# Substitutions in a nanobody against a bdelloid ubiquitin-like domain

A lysine on a helix of the target marks this site, offering a positive charge, a long hydrocarbon stem and a backbone open to hydrogen bonding. The target is a ubiquitin-like domain-containing protein from Bdelloidea, and the binder is a nanobody.

Target sequence: MVKVWVQCDKNTSEKIKIGPDSDIDDLKQKIFGKADKGKYQATYKGHVLRPSAKVPQDTTDETSIIFSKIGDGPTPGL

Starting nanobody: QVQLVESGGGLVQAGGSLRLSCTASGYDDTFQNMAWYRQAPGKERELVAAIGLLRGTKYADSVKGRFTISRDNTKNTVSLQMDSLKPEDTAVYYCNAHAYDPRYGTDEDFWGQGTQVTVSS

Folding the sequences together gives this model.
């Protein structure tokens, strides 16, 4: 398990654990659940990460993976 | 083994307040979702409030504006501040936590044993 820094929009970041070979789809499912993971886009260092991309290993509390809701989806994280 | 323990239930007069707390032990990670459900006699269990890992919230319409859910990820604790309580809020309140295990692609769901909340008129 490795630790990764994540946040929603410009909110406070959180440090969570994930498997070292996880992709962004796995990360989204851990955070938002299977039903809601597709409603979010992940951005890291200004670049959109596709769901099949490996989770970056160099995140910090100041440089985290940022999740943003795509379009008209329902409530974030639920 | 994972155990969820609720506290803070009891008897309160209508218009009063209670704060429920639930702490998970035996879980070495962060839950995907934490929630409070309630069940009154003769009714089905219903969702009261839920909070995601990144703190998105959802409330039942009947409690919106009166109840506030919050979580502490470092302590694996979820709380429910219940204000302006009404007799119809009388129920057993259950803590729920949901986790995803990326190593096996499996979801795990955990429940507390419940705490009674009784609101007298």
């Amino acid at each position: 398990m490795v630790k990764v820094w994540v946040q929603c929009d410009k909110n406070t970041s959180e440090k969570i654990k994930i498997g070292p070979d996880s992709d962004i789809d796995d990360l989204k499912q851990k955070i938002f659940g299977k039903a809601d993971k597709g409603k979010y886009q992940a951005t890291y260092k200004g670049h959109v990460l596709r769901p099949s991309a490996k989770v970056p290993q160099d995140t910090t509390d100041e440089t985290s993976i940022i999740f943003s809701k795509i379009g008209d989806g329902p409530t974030p994280g639920l | 083994q994972v155990q969820l323990v609720e506290s803070g239930g009891g008897l309160v007069q209508a218009g009063g307040s209670l704060r429920l707390s639930c702490t998970a032990s035996g879980y070495d990670d962060t839950f995907q979702n934490m929630a409070w459900y309630r069940q009154a006699p003769g009714k089905e269990r219903e969702l009261v409030a839920a909070i995601g890992l990144l703190r998105g919230t959802k409330y039942a319409d009947s409690v919106k504006g009166r109840f506030t859910i919050s979580r502490d990820n470092t302590k694996n604790t979820v709380s429910l501040q219940m204000d302006s309580l009404k007799p119809e809020d009388t129920a057993v309140y259950y803590c729920n936590a949901h986790a995803y295990d990326p190593r096996y692609g499996t979801d795990e769901d955990f429940w507390g044993q419940g705490t009674q909340v009784t609101v007298s008129s």

That lysine, target Lys30, sits beside the hydrophobic Ile31 and Phe32. The nanobody's CDR1 and CDR3 loops meet it, while CDR2 reaches the neighbouring strands. Numbering is sequential along each chain and follows no antibody scheme. Every structure here is modelled, and every outcome is a prediction rather than a measurement.

Design 1. Asp29→Asn and Arg103→Val replace binder residues that form a salt bridge with target Lys30 and lie against target Met1, respectively. Where these substitutions are made, predicted affinity slips. Asn29 now touches target Met1, and Val103 meets target Gly19, Ser22 and Asp26, perhaps too little to repay the lost charge pair.

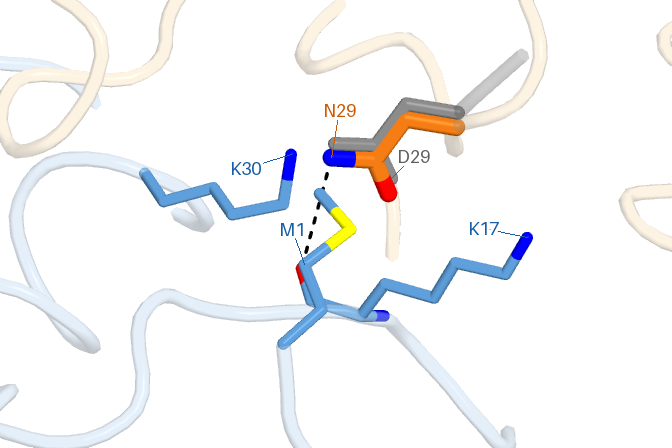
Asp29→Asn with target Met1, Lys17 and Lys30, showing the old side chain in gray, the new in orange and target residues in blue. These views use one predicted model apiece and draw its polar contacts as dashes; the discussion ignores those that don't recur across predictions.

Design 2. Ala50→Pro, Leu54→Met and Gly56→Phe alter CDR2. Leu54 nestles among target Val6, Gln7, Cys8, Glu14 and Ile31, while the other two lie by the target's tail. The set is predicted to be highly detrimental to binding. No reliable binding arrangement emerges, so contacts cannot explain why.

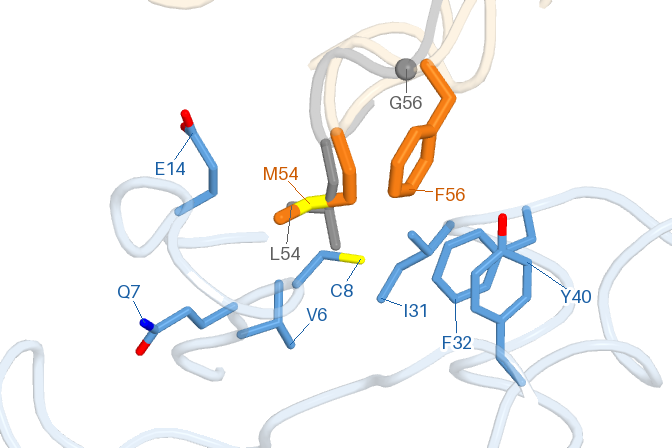
Leu54→Met and Gly56→Phe with target Val6, Cys8, Ile31 and Phe32.

Design 3. Asp28→Tyr, Ile51→Asn and Leu53→Lys come together. Asp28 hydrogen-bonds through its backbone to target Lys17, Ile51 grazes target Leu78, and Leu53 rests on target Ile16 and Ile31. This variant is expected to bind far less tightly than the starting design. Its placement is uncertain; a charge between two isoleucines may be costly.

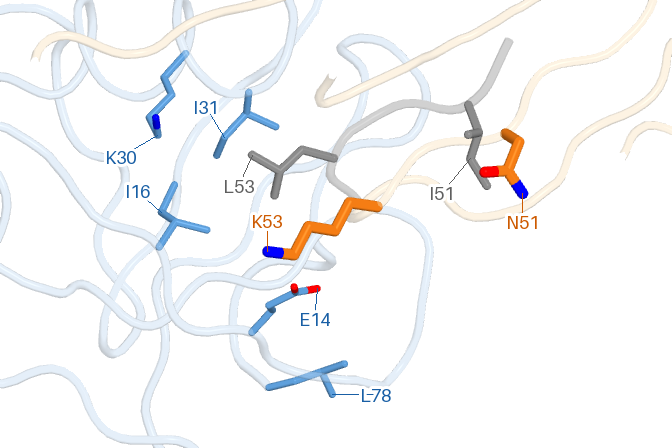
Leu53→Lys and Ile51→Asn with target Ile16, Ile31 and Leu78.

Design 4. Ala50→Asp, Leu53→Glu and Pro102→Leu change residues that touch target Leu78, the same isoleucine pair and, faintly, target Ile18. Think of these as a large downgrade to predicted binding. Again the model finds no convincing fit, consistent with position 53 disliking either charge, though the other substitutions could be responsible.

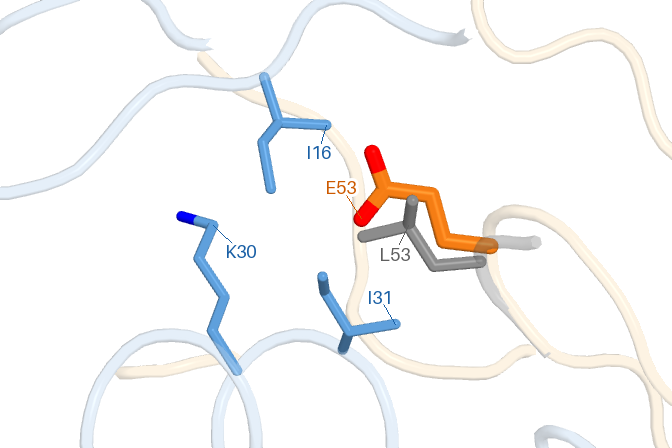
Leu53→Glu, laid onto the earlier design's pose, with target Ile16, Lys30 and Ile31.

Design 5. Gln32→Asn accompanies Gly52→Asn and Gly56→Gln. Gln32 hydrogen-bonds to the backbone of target Gln29 and Lys30, and both glycines brush the target's tail. With these substitutions, modelled affinity falls steeply. The binder shifts, Asn32 keeps only the bond to Lys30, and binder Asn73 loses its bond to target Glu14. The shorter amide may lack the necessary reach.

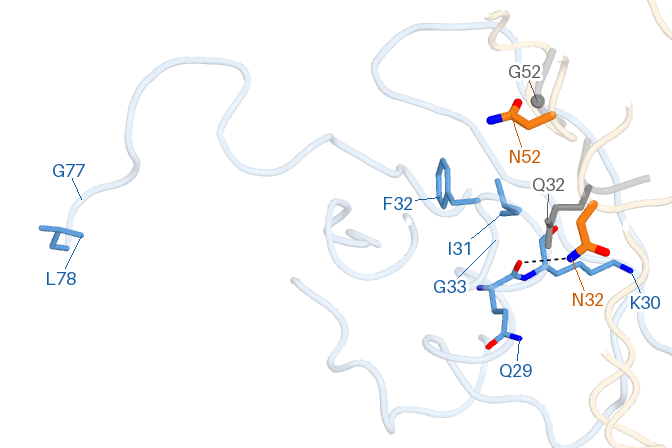
Gln32→Asn and Gly52→Asn with target Gln29, Lys30, Ile31 and Phe32.

Design 6. Thr57→His changes a residue with no lasting target contact, and Tyr100→Phe removes the hydroxyl from a ring lying against target Gln29 and Lys30. The pair is predicted to harm binding severely. The hydroxyl may matter, but without a dependable complex the cause stays open.

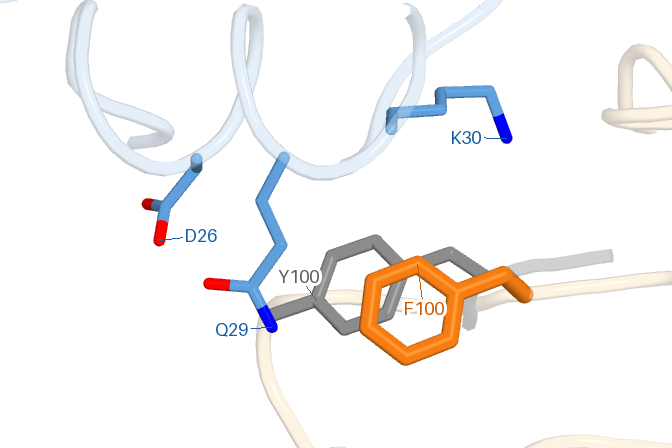
Tyr100→Phe with target Asp26, Gln29 and Lys30.

Design 7. Leu54→Val shortens the side chain tucked between the target's strands and helix, while Pro102→Met replaces a residue skimming target Ile18. The variant is expected to bind far more weakly than the start. No trustworthy pose appears; valine may be too short for the leucine's niche.

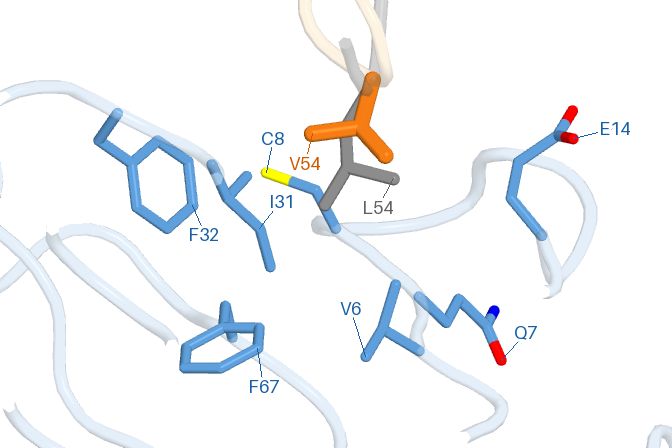
Leu54→Val with target Val6, Cys8, Glu14 and Ile31.

Design 8. Leu53→Ile reshapes the residue on target Ile16 and Ile31, while Gly56→Gln and Pro102→Leu enlarge two that hardly reach the target. Think of this as a predicted upgrade, and all three carry forward. Ile53 meets target Lys30 and Ile31, Gln56 bonds to target Ile31's backbone and leans on Phe32, and Leu102 reaches target Ile18 and Asp26. The added contact probably helps. Gln56 and Leu102 both appeared in losing designs, so a loss need not condemn every substitution involved.

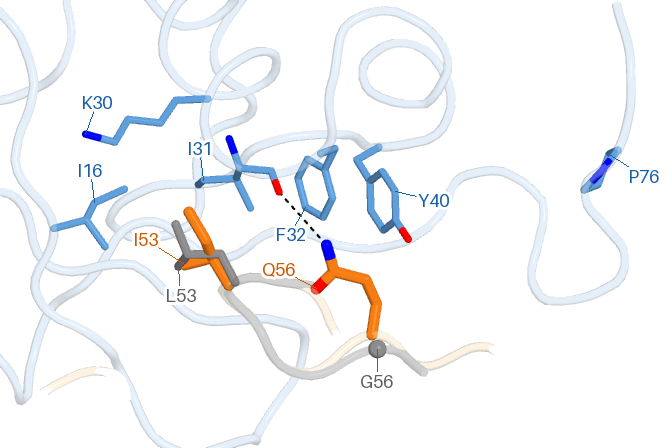
Leu53→Ile and Gly56→Gln with target Lys30, Ile31 and Phe32.

Design 9. Asn33→Ala and Gly52→Met alter residues now lacking steady contacts, Arg55→Gly removes the salt-bridge partner of target Glu14, and Arg103→Leu replaces one grazing target Met1. Predicted affinity is roughly preserved, and none is kept. Met52 settles against target Phe32, possibly offsetting the loss of both the bridge and binder Asn73's bond to Glu14.

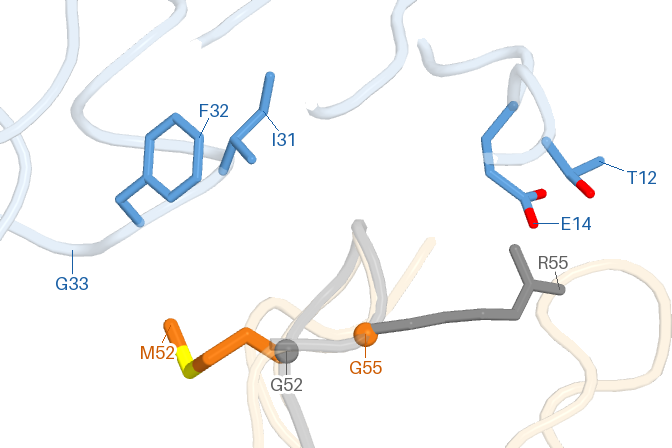
Gly52→Met and Arg55→Gly with target Glu14 and Phe32.

Design 10. Leu54→Gly removes the side chain nestled by target Cys8 and Ile31, and Gln56→Val removes the amide bonded to that isoleucine's backbone. Together they are predicted to be strongly detrimental. The binder finds no settled position, plausibly because the niche is left empty.

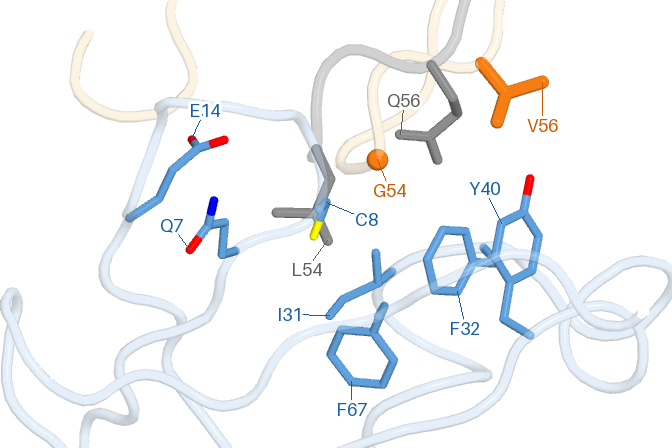
Leu54→Gly and Gln56→Val with target Cys8, Ile31 and Phe32.

Design 11. Asp28→Leu and Asp29→Asn neutralize two acids that between them engage target Lys17 and Lys30. The variant is predicted to bind far less tightly than the best design so far. No credible complex results, but these lysines may need a negative charge nearby.

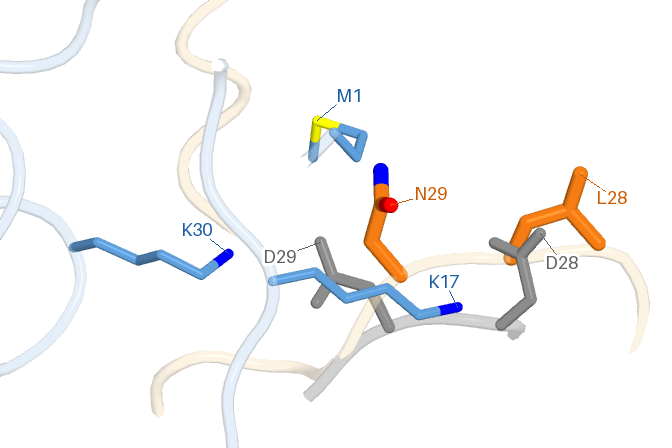
Asp29→Asn and Asp28→Leu with target Met1, Lys17 and Lys30.

Design 12. Asp29→Asn comes with Gln32→Ser, His98→Asp and Ala99→Asp. Asp29 pairs with target Lys30, Gln32 bonds to the target helix's backbone, and the other two make no steady contact. Think of this as an upgrade to modelled binding, with all four retained. Asp99 now bridges to target Lys30, Ser32 bonds to that lysine's backbone, and Asn29 bonds to target Lys17's backbone; Asp98 remains unengaged. The replacement bridge may explain why Asn29 is tolerated here, in contrast to designs 1 and 11.

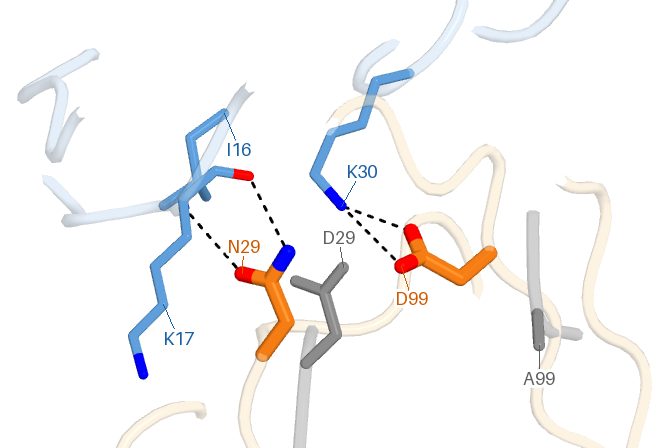
Asp29→Asn and Ala99→Asp with target Ile16, Lys17 and Lys30.

Design 13. Leu54→Ile, Leu102→Phe and Arg103→Met alter the niche-filling leucine and two CDR3 residues. Leu102 touches target Ile18, Asp26 and Lys30 and shares a backbone bond with Gly19, while Arg103 lies along target Met1, Lys17 and Ile18. Computed affinity drops sharply. The binder shifts, Ile54 loses target Val6, Gln7 and Glu14, and Phe102 and Met103 largely disengage. Shape seems to matter beyond hydrophobicity alone.

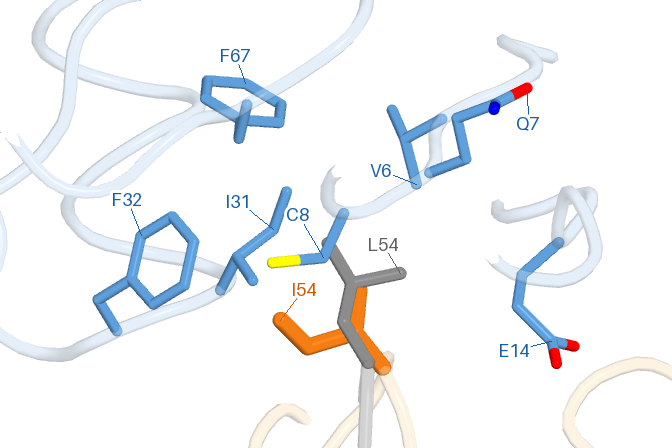
Leu54→Ile with target Val6, Cys8, Ile31 and Phe32.

Design 14. Ile53→Arg changes the residue on target Ile16, Lys30 and Ile31, Thr57→Met an unengaged one, and Leu102→Ile the one bonded to target Gly19. The combination is predicted to be very damaging to binding. Arg53 gains a salt bridge with target Glu14, but Ile102 keeps only target Ile18, and CDR1 loses its bonds to target Lys17. Those losses likely outweigh the gain.

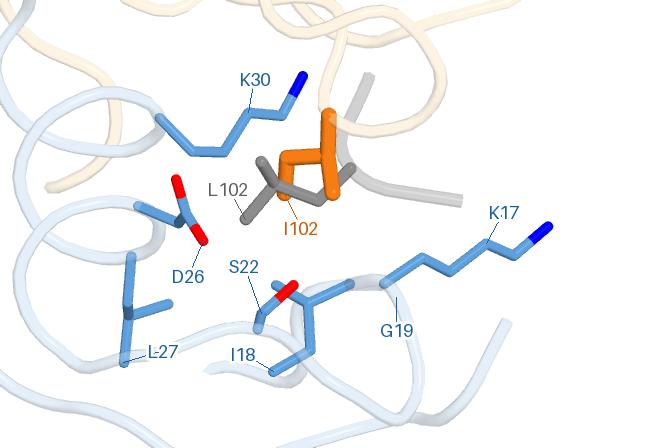
Leu102→Ile with target Ile18, Gly19, Asp26 and Lys30.

Design 15. Gly52→Met adds a side chain where there is no steady contact, and Arg103→Val removes a positive charge close to target Lys17. This variant is expected to bind more tightly than the best design so far, and both substitutions stay. Met52 rests on target Phe32, Val103 preserves the arginine's packing, and binder Asp28 gains a salt bridge with Lys17. Added packing and relieved repulsion may both contribute.

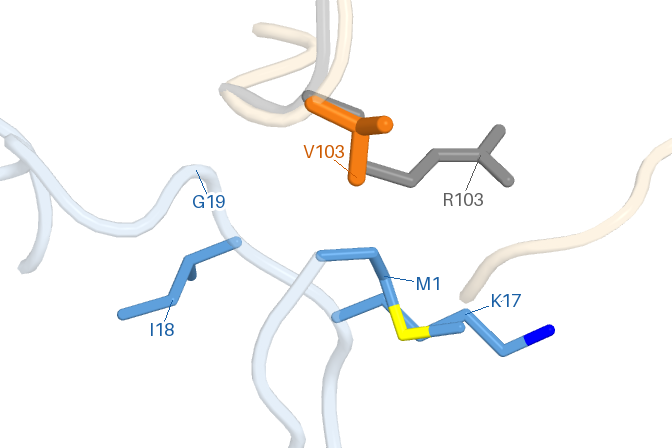
Arg103→Val with target Met1, Lys17 and Ile18.

Design 16. Ser32→Arg replaces the residue bonded to target Lys30's backbone, and Val103→Asn the one against target Met1, Lys17 and Ile18. Think of this as a major predicted downgrade. Arg32 touches Lys30 without that bond, Asn103 disengages, and CDR1 loses several contacts with target Lys17. Bulk at 32 and polarity at 103 are both plausible causes.

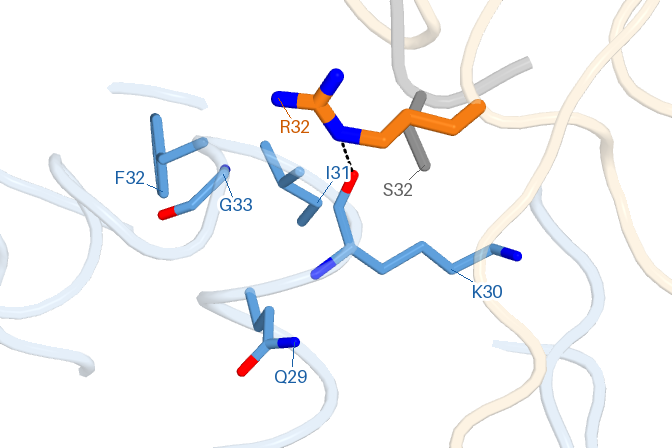
Ser32→Arg with target Gln29, Lys30 and Phe32.

Design 15 is the overall best, predicted to bind far better than the start, and combines the substitutions of designs 8, 12 and 15.

Final nanobody: QVQLVESGGGLVQAGGSLRLSCTASGYDNTFSNMAWYRQAPGKERELVAAIMILRQTKYADSVKGRFTISRDNTKNTVSLQMDSLKPEDTAVYYCNADDYDLVYGTDEDFWGQGTQVTVSS

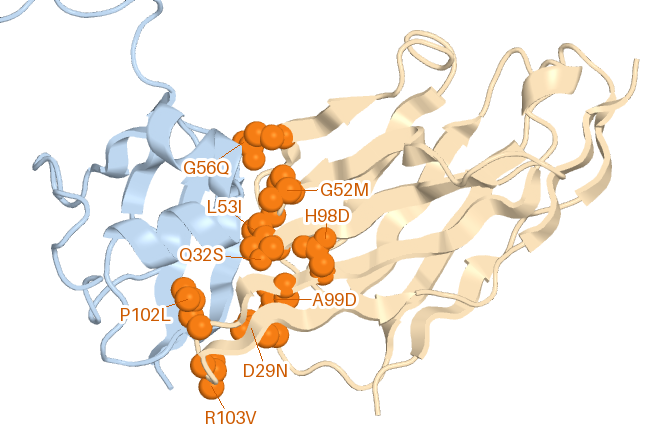
The final complex, with the target pale blue, the binder pale orange and side chains that differ from the start as orange spheres.

The predictions favor a binder that fits the target's hydrophobic surface closely and pairs the surrounding charges. In CDR2, that means Leu54 between strands and helix, Ile53 beside it, and Met52 and Gln56 against target Phe32. In CDR3, it means Tyr100 on the helix and aliphatic Leu102 and Val103 around target Ile18. Binder Asp99, Asp28 and Arg55 pair with target Lys30, Lys17 and Glu14, respectively, while the small polar Asn29 and Ser32 bond to the target's backbone.

No substitution is tested alone, so each preference is an inference. With that caution, the predictions argue against replacing Leu54, charging position 53, reshaping Leu102, putting a bulky arginine at 32, or leaving target Lys30 without an acidic partner.